User: The target is the SIS domain-containing protein from Catenibacterium.

Target sequence: MKLIQKLIQDIKQANKVYLYAHGDVRSVCYNIQRELQIYDIQTIICDADFNKDYHFLDNDLLIVLSTNGHSFHYNKRVIKRIKESHVDQWLITCNESITLCQNQIIVPLLDEKYSEYIIKYMIDILLLELQN

Starting binder: MSEARRILKESDEELAEIFKEGGKESVEEIVEKLLKKLRELGVTGKVGDVSLEEVREAAKKDPEEFRKSSQFKRFIKEALREILLNLN

Modelled complex:
């Protein structure tokens, strides 16, 4: 099964979908939330510091967006909290060296200036496929 | 299906505008990275209506003119769609 289709399946089956991102790619989280809520999928955008206690349930889903993982390098507490959460997790990134989440989508790294837009483009494809 | 293609067309245009701007990587490096990914997917002659050999030749011959061309815009769009939809 293609990774986009597997992620769509997980989103549709999730109790709540949590979205986490830092930096410019965080705007994509708001687009995802808007689209999923139209379909009655409960969607929560996590605080940028990842400080709140979200009390993840067994069939919740966490989706993490990061162009290159740079924000994780400076915030080991966030990395630790994500790894300890025991929630099903997806990472969408251009950096194939990150081993943060159980599932990941690695988009092509062409030039770093394009990475945010390639991730947004993949998400637009995903959201359109989800509507079908 | 036609609904998905219409919305993706708008996203294609946004993507194309950012790719007109150069970055640290040369257009030749960008093209070779995408060609490598397409080859891994078994795509060797064309992606969509875009000839891969013509793209490679254009990027070598006149990189700055090629970056501004509709050929580059179509290549980026078709290549990324093929790659992203087929990630395993």
């Amino acid at each position: 099964m293609k990774l986009i289709q597997k992620l769509i399946q997980d989103i549709k089956q999730a109790n709540k979908v949590y979205l986490y991102a830092h930096g410019d790619v965080r705007s994509v989280c708001y687009n995802i939330q808007r689209e999923l809520q139209i379909y009655d999928i409960q969607t929560i955008i996590c605080d940028a510091d990842f400080n709140k206690d979200y009390h993840f349930l067994d069939n919740d889903l966490l989706i993490v967006l990061s162009t290159n993982g740079h924000s994780f390098h400076y915030n080991k507490r966030v990395i630790k909290r994500i790894k300890e959460s025991h929630v099903d997790q997806w990472l969408i990134t251009c950096n194939e060296s990150i081993t943060l989440c159980q599932n990941q989508i690695i988009v092509p790294l062409l030039d770093e200036k394009y990475s945010e837009y390639i991730i947004k483009y993949m998400i637009d494809i995903l959201l359109l496929e989800l509507q079908n | 299906m036609s609904e998905a293609r219409r919305i993706l067309k708008e996203s294609d245009e946004e993507l194309a505008e950012i790719f007109k701007e150069g970055g640290k990587e040369s257009v030749e490096e960008i093209v070779e990275k995408l060609l490598k990914k397409l080859r891994e997917l078994g795509v060797t002659g064309k992606v969509g209506d875009v000839s891969l050999e013509e793209v490679r030749e254009a990027a070598k011959k006149d990189p700055e003119e090629f970056r501004k061309s509709s050929q580059f815009k179509r290549f980026i769009k078709e290549a990324l769609r093929e790659i992203l939809l087929n990630l395993n």

Every structure and outcome here reflects a computed view of the interface, not a laboratory measurement.

The first mutant is Ser11Ile + Ile18Trp + Leu85Asp. In the binder's first helix, Ser11 hydrogen-bonds to target Asp124, and Ile18 rests against target Tyr114 and Tyr117. In its fifth helix, Leu85 meets target Ile125. How does this mutant stack up against the starting design on predicted binding?

Reply: Far behind it, with no reliable placement on the target. Losing a hydrogen bond, crowding the tyrosines or putting a charge against a nonpolar side chain could each contribute. The starting design remains the incumbent, the best so far and the base for the next mutant.

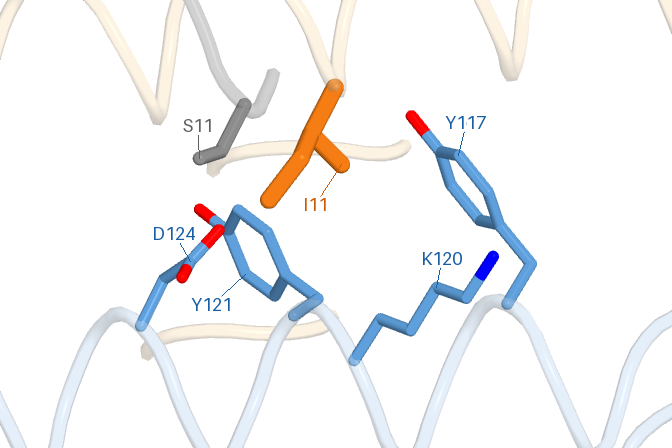
Ser11Ile near target Tyr121 and Asp124, with the old side chain gray, the new one orange and target residues blue. In every panel, a dashed line is a polar contact in that particular model; a bond that most other predictions lack is treated as absent in the text.

User: Binder Ala4 grazes target Leu128, Ile30 in the second helix touches target Leu110 and Tyr114, and Leu87 pairs its backbone with that of target Leu3. Is Ala4Phe + Ile30Leu + Leu87Ser predicted to make a weaker binder?

Reply: Yes, a much weaker one is expected. Phe4 reaches target Leu127, Leu128 and Gln131, and Ser87 keeps the backbone bond. However, target Tyr114 loses both its contact with binder position 30 and its hydrogen bond from binder Arg67, which may outweigh the gains.

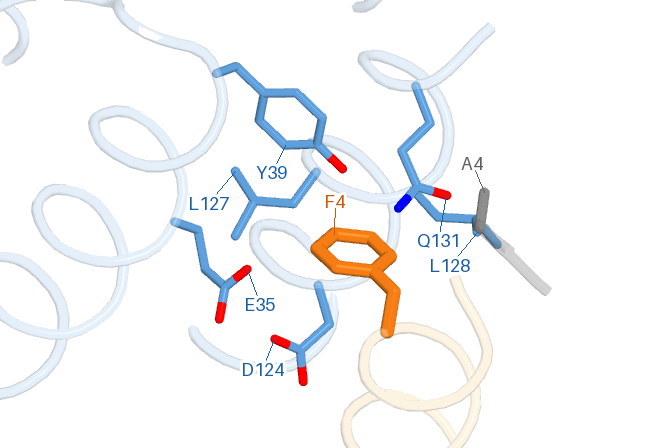
Ala4Phe near target Leu127, Leu128 and Gln131, with the old binder overlaid on the new pose.

User: Binder Glu14 forms a salt bridge with target Lys120, Ile30 meets target Leu110 and Tyr114, and Ile83 lies against target Pro108. Is Glu14Arg + Ile30Val + Ile83Lys expected to hurt binding?

Reply: Yes, it badly hurts predicted binding. No dependable pose emerges, so the cause is uncertain, though arginine would replace attraction to target Lys120 with repulsion.

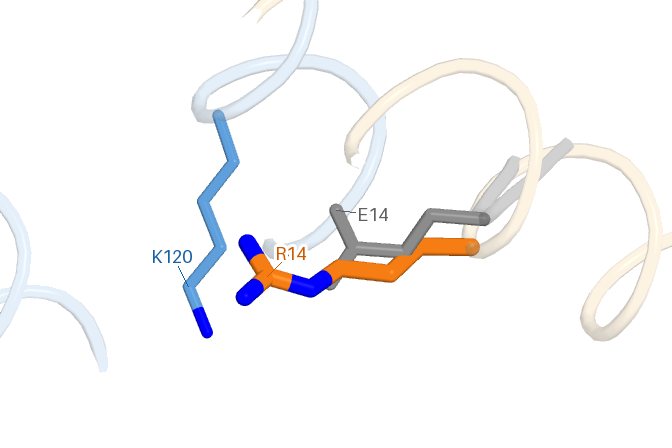
Glu14Arg beside target Lys120.

User: Binder Ala4 and Lys77 only brush the target, while Leu84 nestles among target Val107, Tyr121, Met122 and Ile125. Predict the outcome of Ala4Ile + Lys77Val + Leu84Lys on complex formation.

Reply: Complex formation is predicted to be strongly disfavored, and the binder cannot be placed with confidence. Burying a lysine's charge in that hydrophobic patch is a plausible cause, although it is not tested alone.

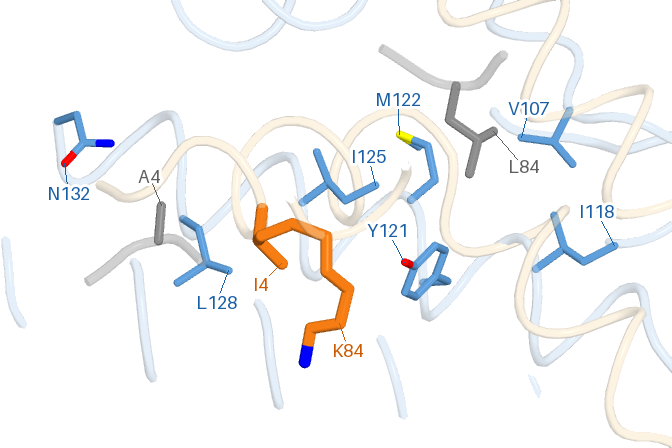
Leu84Lys and Ala4Ile overlaid on the earlier pose, near target Val107, Met122, Ile125 and Leu128.

User: Binder Leu8 touches target Tyr121 and Ile125, Lys33 hydrogen-bonds to the backbone of target Leu110, and Leu85 meets target Ile125. Weaker or stronger in the prediction: the binder with Leu8Ile + Lys33Phe + Leu85Asn?

Reply: Far weaker, as modelled. Ile8 shifts to target Asp124 and Leu128, Phe33 lies on target Leu109 and Leu110 without the hydrogen bond, and Asn85 scarcely reaches the target. Uncovering target Ile125 and losing that polar anchor probably both cost something.

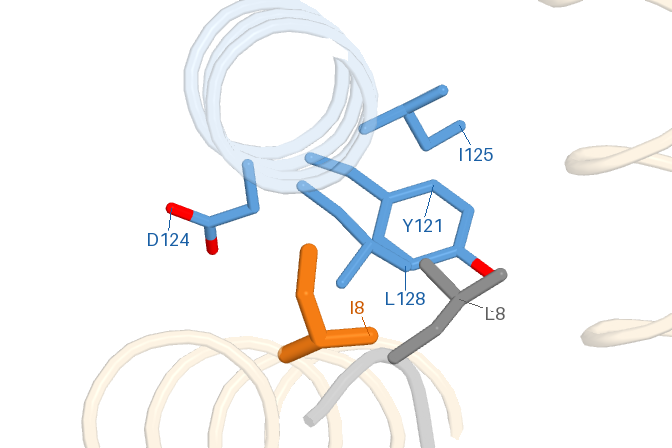
Leu8Ile among target Tyr121, Asp124, Ile125 and Leu128.

User: Binder Leu15 sits against target Tyr117 and Tyr121, Lys24 in the loop after the first helix has a backbone hydrogen bond to target Asp111, and Arg81 leans on target Tyr121. How does Leu15Ile + Lys24Arg + Arg81Lys compare with the incumbent on predicted binding?

Reply: Roughly level, so the incumbent stays. Ile15 keeps both tyrosines and adds target Ile118, Arg24 retains the backbone bond, and Lys81 moves to target Ile125. Each mutation preserves its residue's chemical character, which may explain the tolerance.

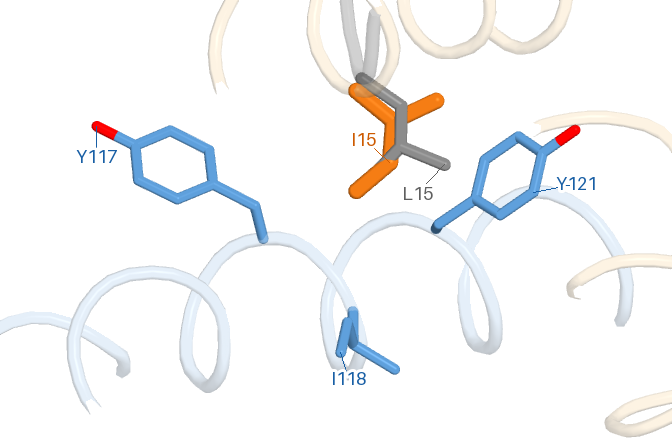
Leu15Ile against target Tyr117, Ile118 and Tyr121.

User: Binder Leu15 and Leu80 both contact target Tyr121, and Lys33 holds the backbone of target Leu110. Does Leu15Arg + Lys33Arg + Leu80Phe make for a weaker predicted binder?

Reply: Yes, by a wide margin. Phe80 spreads over target Pro108, Leu110, Ile118 and Tyr121, Arg33 still bonds to the target backbone, and Arg15 forms a salt bridge with target Asp124. But binder Ser11 loses its bond to that aspartate, and binder Glu14 its bridge to target Lys120. Arg15 may be disrupting an existing polar network.

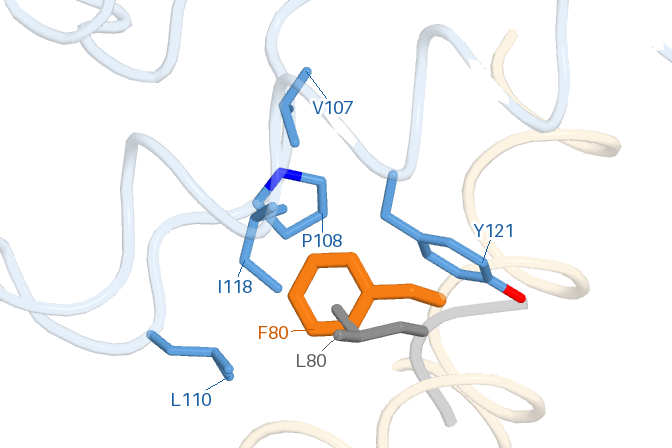
Leu80Phe near target Pro108, Leu110, Ile118 and Tyr121.

User: Binder Ala4 skims target Leu128, Ile18 touches target Tyr114 and Tyr117, and Glu25 lies against target Asp111 with a backbone hydrogen bond. Does Ala4Pro + Ile18Ala + Glu25Val hurt predicted binding?

Reply: No, it helps, and this mutant becomes the incumbent. Pro4 makes no lasting contact, Ala18 keeps only target Tyr117, and Val25 preserves both interactions with target Asp111. Binder Lys33 gains a bond to the backbone of target Leu109, and binder Leu80 reaches target Pro108. Removing a negative charge beside the aspartate may help, but no single mutation can be credited.

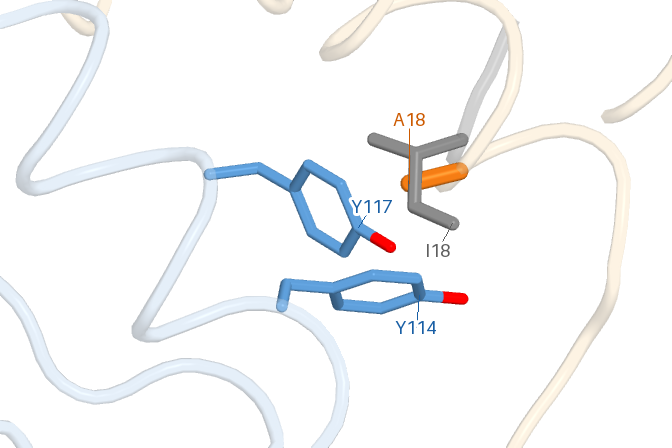
Ile18Ala beside target Tyr114 and Tyr117.

User: Binder Asp12 now hardly reaches target Tyr121, Leu84 touches target Val107, Met122 and Ile125, and Leu87 pairs backbones with target Leu3. Predict the effect of Asp12Glu + Leu84Phe + Leu87Met on complex formation.

Reply: Complex formation is predicted to be favored, and all three mutations carry forward. Glu12 settles against target Tyr121, Phe84 adds target Ile118 and Tyr121, and Met87 keeps the backbone bond while reaching target Ile105. Together they seem to cover the hydrophobic surface more fully.

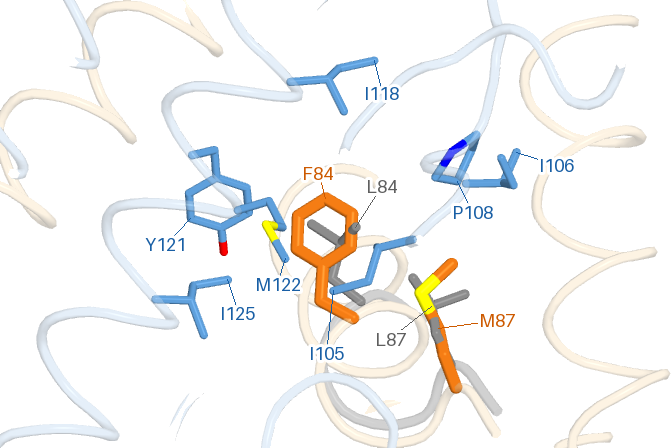
Leu84Phe and Leu87Met near target Ile105, Ile118, Tyr121, Met122 and Ile125.

User: Binder Ser11 hydrogen-bonds to target Asp124 and the backbone of target Tyr121, Glu12 touches that tyrosine, and Lys24 has its backbone bond to target Asp111. Is the binder with Ser11Pro + Glu12Gln + Lys24Pro expected to be weaker or stronger?

Reply: Weaker, by prediction. Gln12 keeps the tyrosine contact, but the hydrogen bonds at binder positions 11 and 24 disappear. Proline has neither a hydroxyl nor a backbone NH to donate, and it can distort a helix, so the prolines are the likelier culprits.

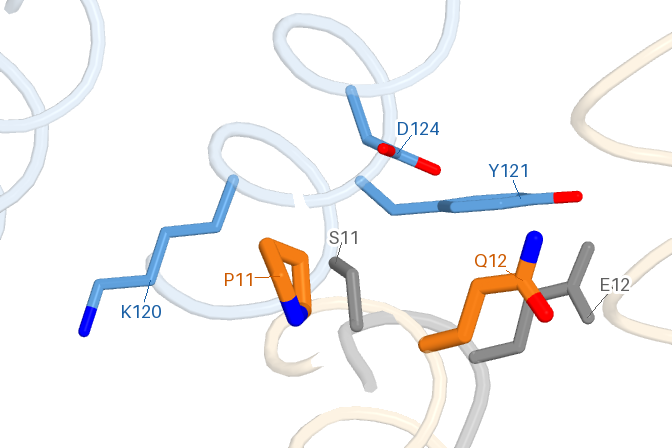
Ser11Pro and Glu12Gln near target Lys120, Tyr121 and Asp124.

User: Binder Arg5 rests on target Leu128, Glu21 has a backbone bond to target Tyr114, and Phe84 fills the patch around target Met122. Where does Arg5Val + Glu21Ser + Phe84Leu stand against the incumbent on predicted binding?

Reply: About level, and it is not adopted. Val5 nearly loses contact, while Ser21 keeps the backbone bond and adds a hydrogen bond to target Lys113. Leu84 retains only target Val107 and Met122, but binder Arg81 returns to target Tyr121. Either the gains compensate or leucine is enough at position 84.

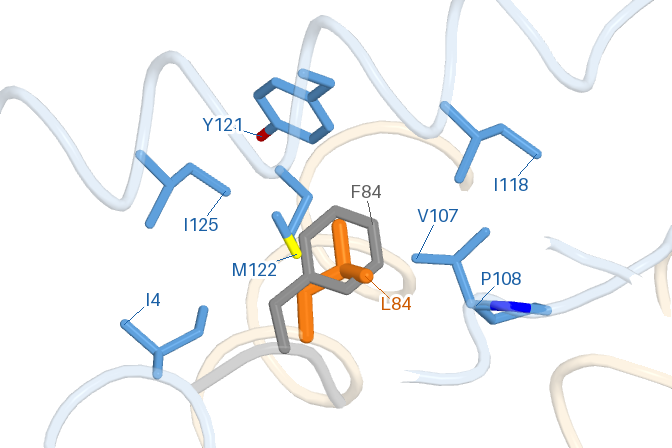
Phe84Leu among target Val107, Ile118, Tyr121, Met122 and Ile125.

User: Binder Pro4 touches target Leu128 and Gln131, Arg5 shares that leucine, and Val25 meets target Leu110 and Asp111. Would Pro4Ala + Arg5Glu + Val25Met make this a weaker binder?

Reply: No, predicted binding is about unchanged, and the incumbent stands. Ala4 and Glu5 both touch target Leu128, while Met25 keeps target Leu110 and the backbone bond to target Asp111. Tolerance of a charge reversal suggests that position 5 has little electrostatic role.

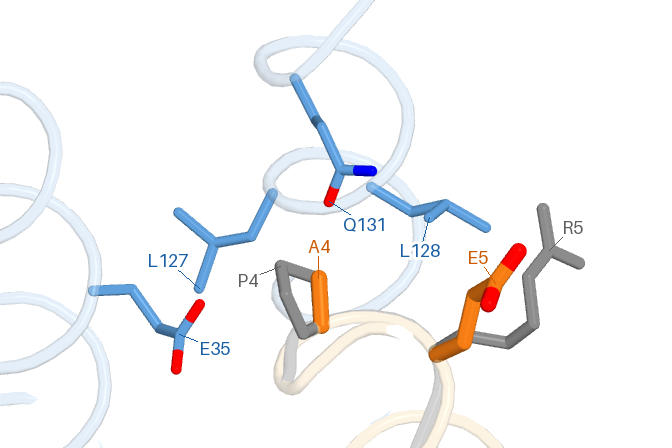
Pro4Ala and Arg5Glu near target Leu128 and Gln131.

User: Binder Ser2 is at the fringe of the interface, Ile7 contacts target Glu35 and Asp124, and Ile83 sits on target Pro108. Does Ser2Thr + Ile7Leu + Ile83Met harm modelled binding?

Reply: No, it is essentially unchanged, so nothing carries forward. Thr2 stays peripheral, Leu7 touches target Asn31 and Glu35, and Met83 still covers the proline. Positions 7 and 83 appear to accept other nonpolar side chains of similar size.

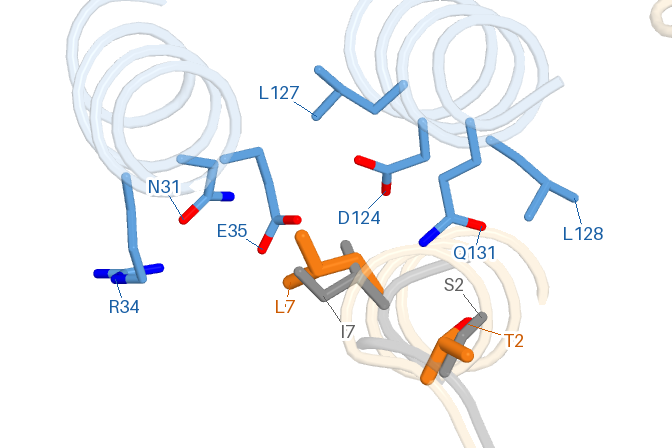
Ile7Leu and Ser2Thr near target Asn31, Glu35, Asp124 and Gln131.

User: Binder Phe19 spans target Leu110 and Tyr114, Glu21 has a backbone bond to that tyrosine, and Leu80 touches target Pro108, Ile118 and Tyr121. What is the prediction for complex formation with Phe19Ile + Glu21Tyr + Leu80Val?

Reply: It is predicted to be disfavored. Tyr21 keeps the backbone bond, but Ile19 loses target Leu110, and Val80 trades target Pro108 and Ile118 for Met122. The smaller side chains probably leave this hydrophobic region less well filled.

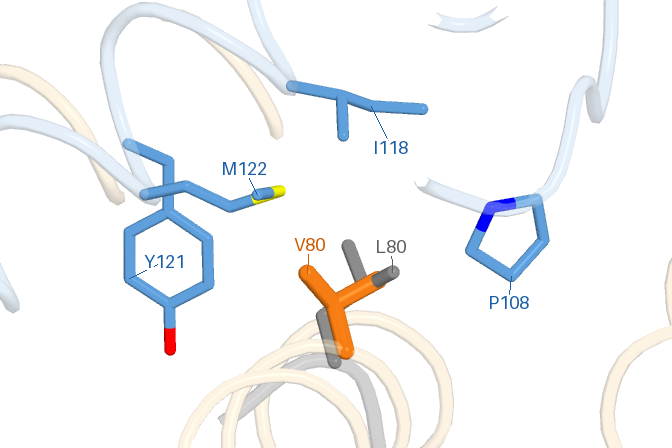
Leu80Val near target Pro108, Ile118, Tyr121 and Met122.

User: Binder Ala18 touches target Tyr117, while Lys24 and Val25 both make backbone bonds to target Asp111. Weaker or stronger, as computed: the binder with Ala18Ile + Lys24Glu + Val25Met?

Reply: Neither, so the incumbent is kept. Ile18 regains target Tyr114, and both backbone bonds survive, which may be why the loop tolerates these side chains. An acid at position 24 and a larger residue at 18 carry no evident penalty in this combination.

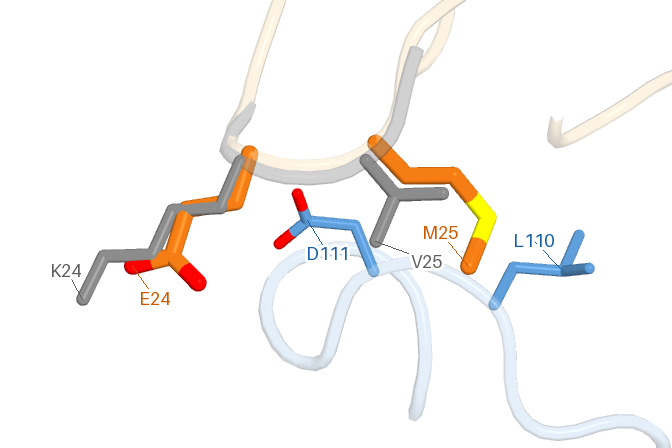
Val25Met and Lys24Glu beside target Leu110 and Asp111.

User: Binder Glu12 leans on target Tyr121, Phe19 covers target Leu110 and Tyr114, and Asn88 lightly brushes the target's N-terminus. Is Glu12Ser + Phe19Gly + Asn88His predicted to hurt binding?

Reply: Yes, binding is expected to suffer. Ser12 still touches target Tyr121 and His88 remains marginal, but Gly19 retains only a faint contact with target Tyr114, and binder Val25 slips off target Leu110. The likeliest explanation is the loss of the aromatic ring, perhaps with glycine loosening the helix.

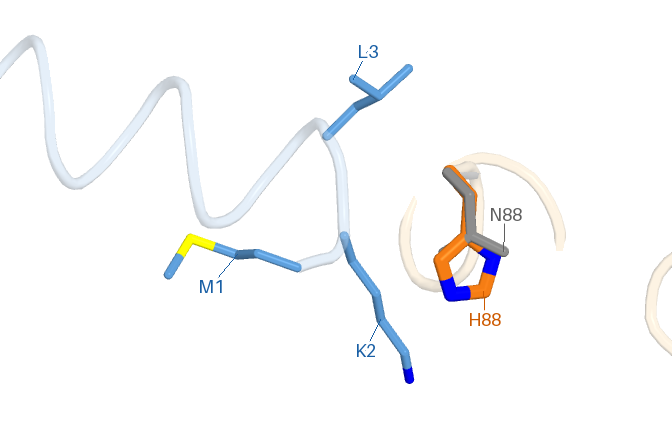
Asn88His near target Met1, Lys2 and Leu3.

User: Which design comes out best overall?

Reply: The one carrying Ala4Pro + Asp12Glu + Ile18Ala + Glu25Val + Leu84Phe + Leu87Met. It is predicted to bind far better than the start, with a confidently modelled interface.

Final binder: MSEPRRILKESEEELAEAFKEGGKVSVEEIVEKLLKKLRELGVTGKVGDVSLEEVREAAKKDPEEFRKSSQFKRFIKEALREIFLNMN

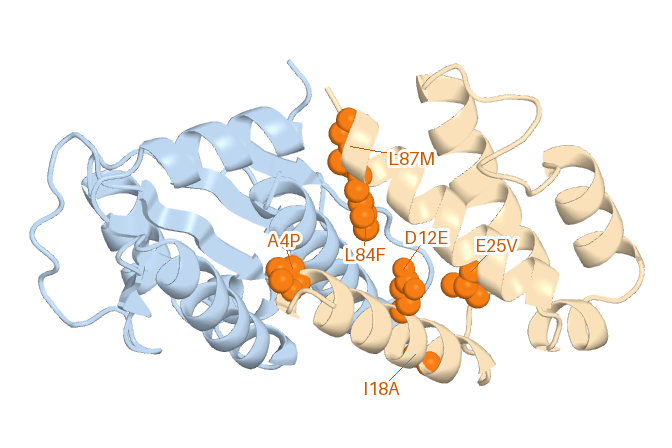
The whole final complex, with the target pale blue, the binder pale orange and side chains that differ from the start as orange spheres.

User: What does this target want from a binder?

Reply: The predictions favor broad nonpolar coverage of target Pro108, Leu110, Tyr114, Ile118, Tyr121 and Ile125. Binder Leu8, Leu15 and Phe19 supply it from the first helix, Ile30 from the second, and Leu80, Phe84 and Leu85 from the fifth, with Met87 extending to target Ile105. Isoleucine at 15 and leucine at 84 appear acceptable.

Around that core, they favor a small hydrogen-bond donor at binder position 11 for target Asp124, an acid at 14 for target Lys120, and a long donor such as lysine at 33 for the backbone of target Leu109 and Leu110. Binder positions 21 to 25 attach largely through backbone bonds and allow more variety, with valine or methionine suiting 25.

The predictions argue against charges at binder positions 15, 84 and 85, a positive charge at 14, proline at 11 or 24, and smaller side chains at 19 or 80. Each of these is an inference from mutations made in groups. Added contacts appear most useful when the existing hydrogen bonds and salt bridge survive.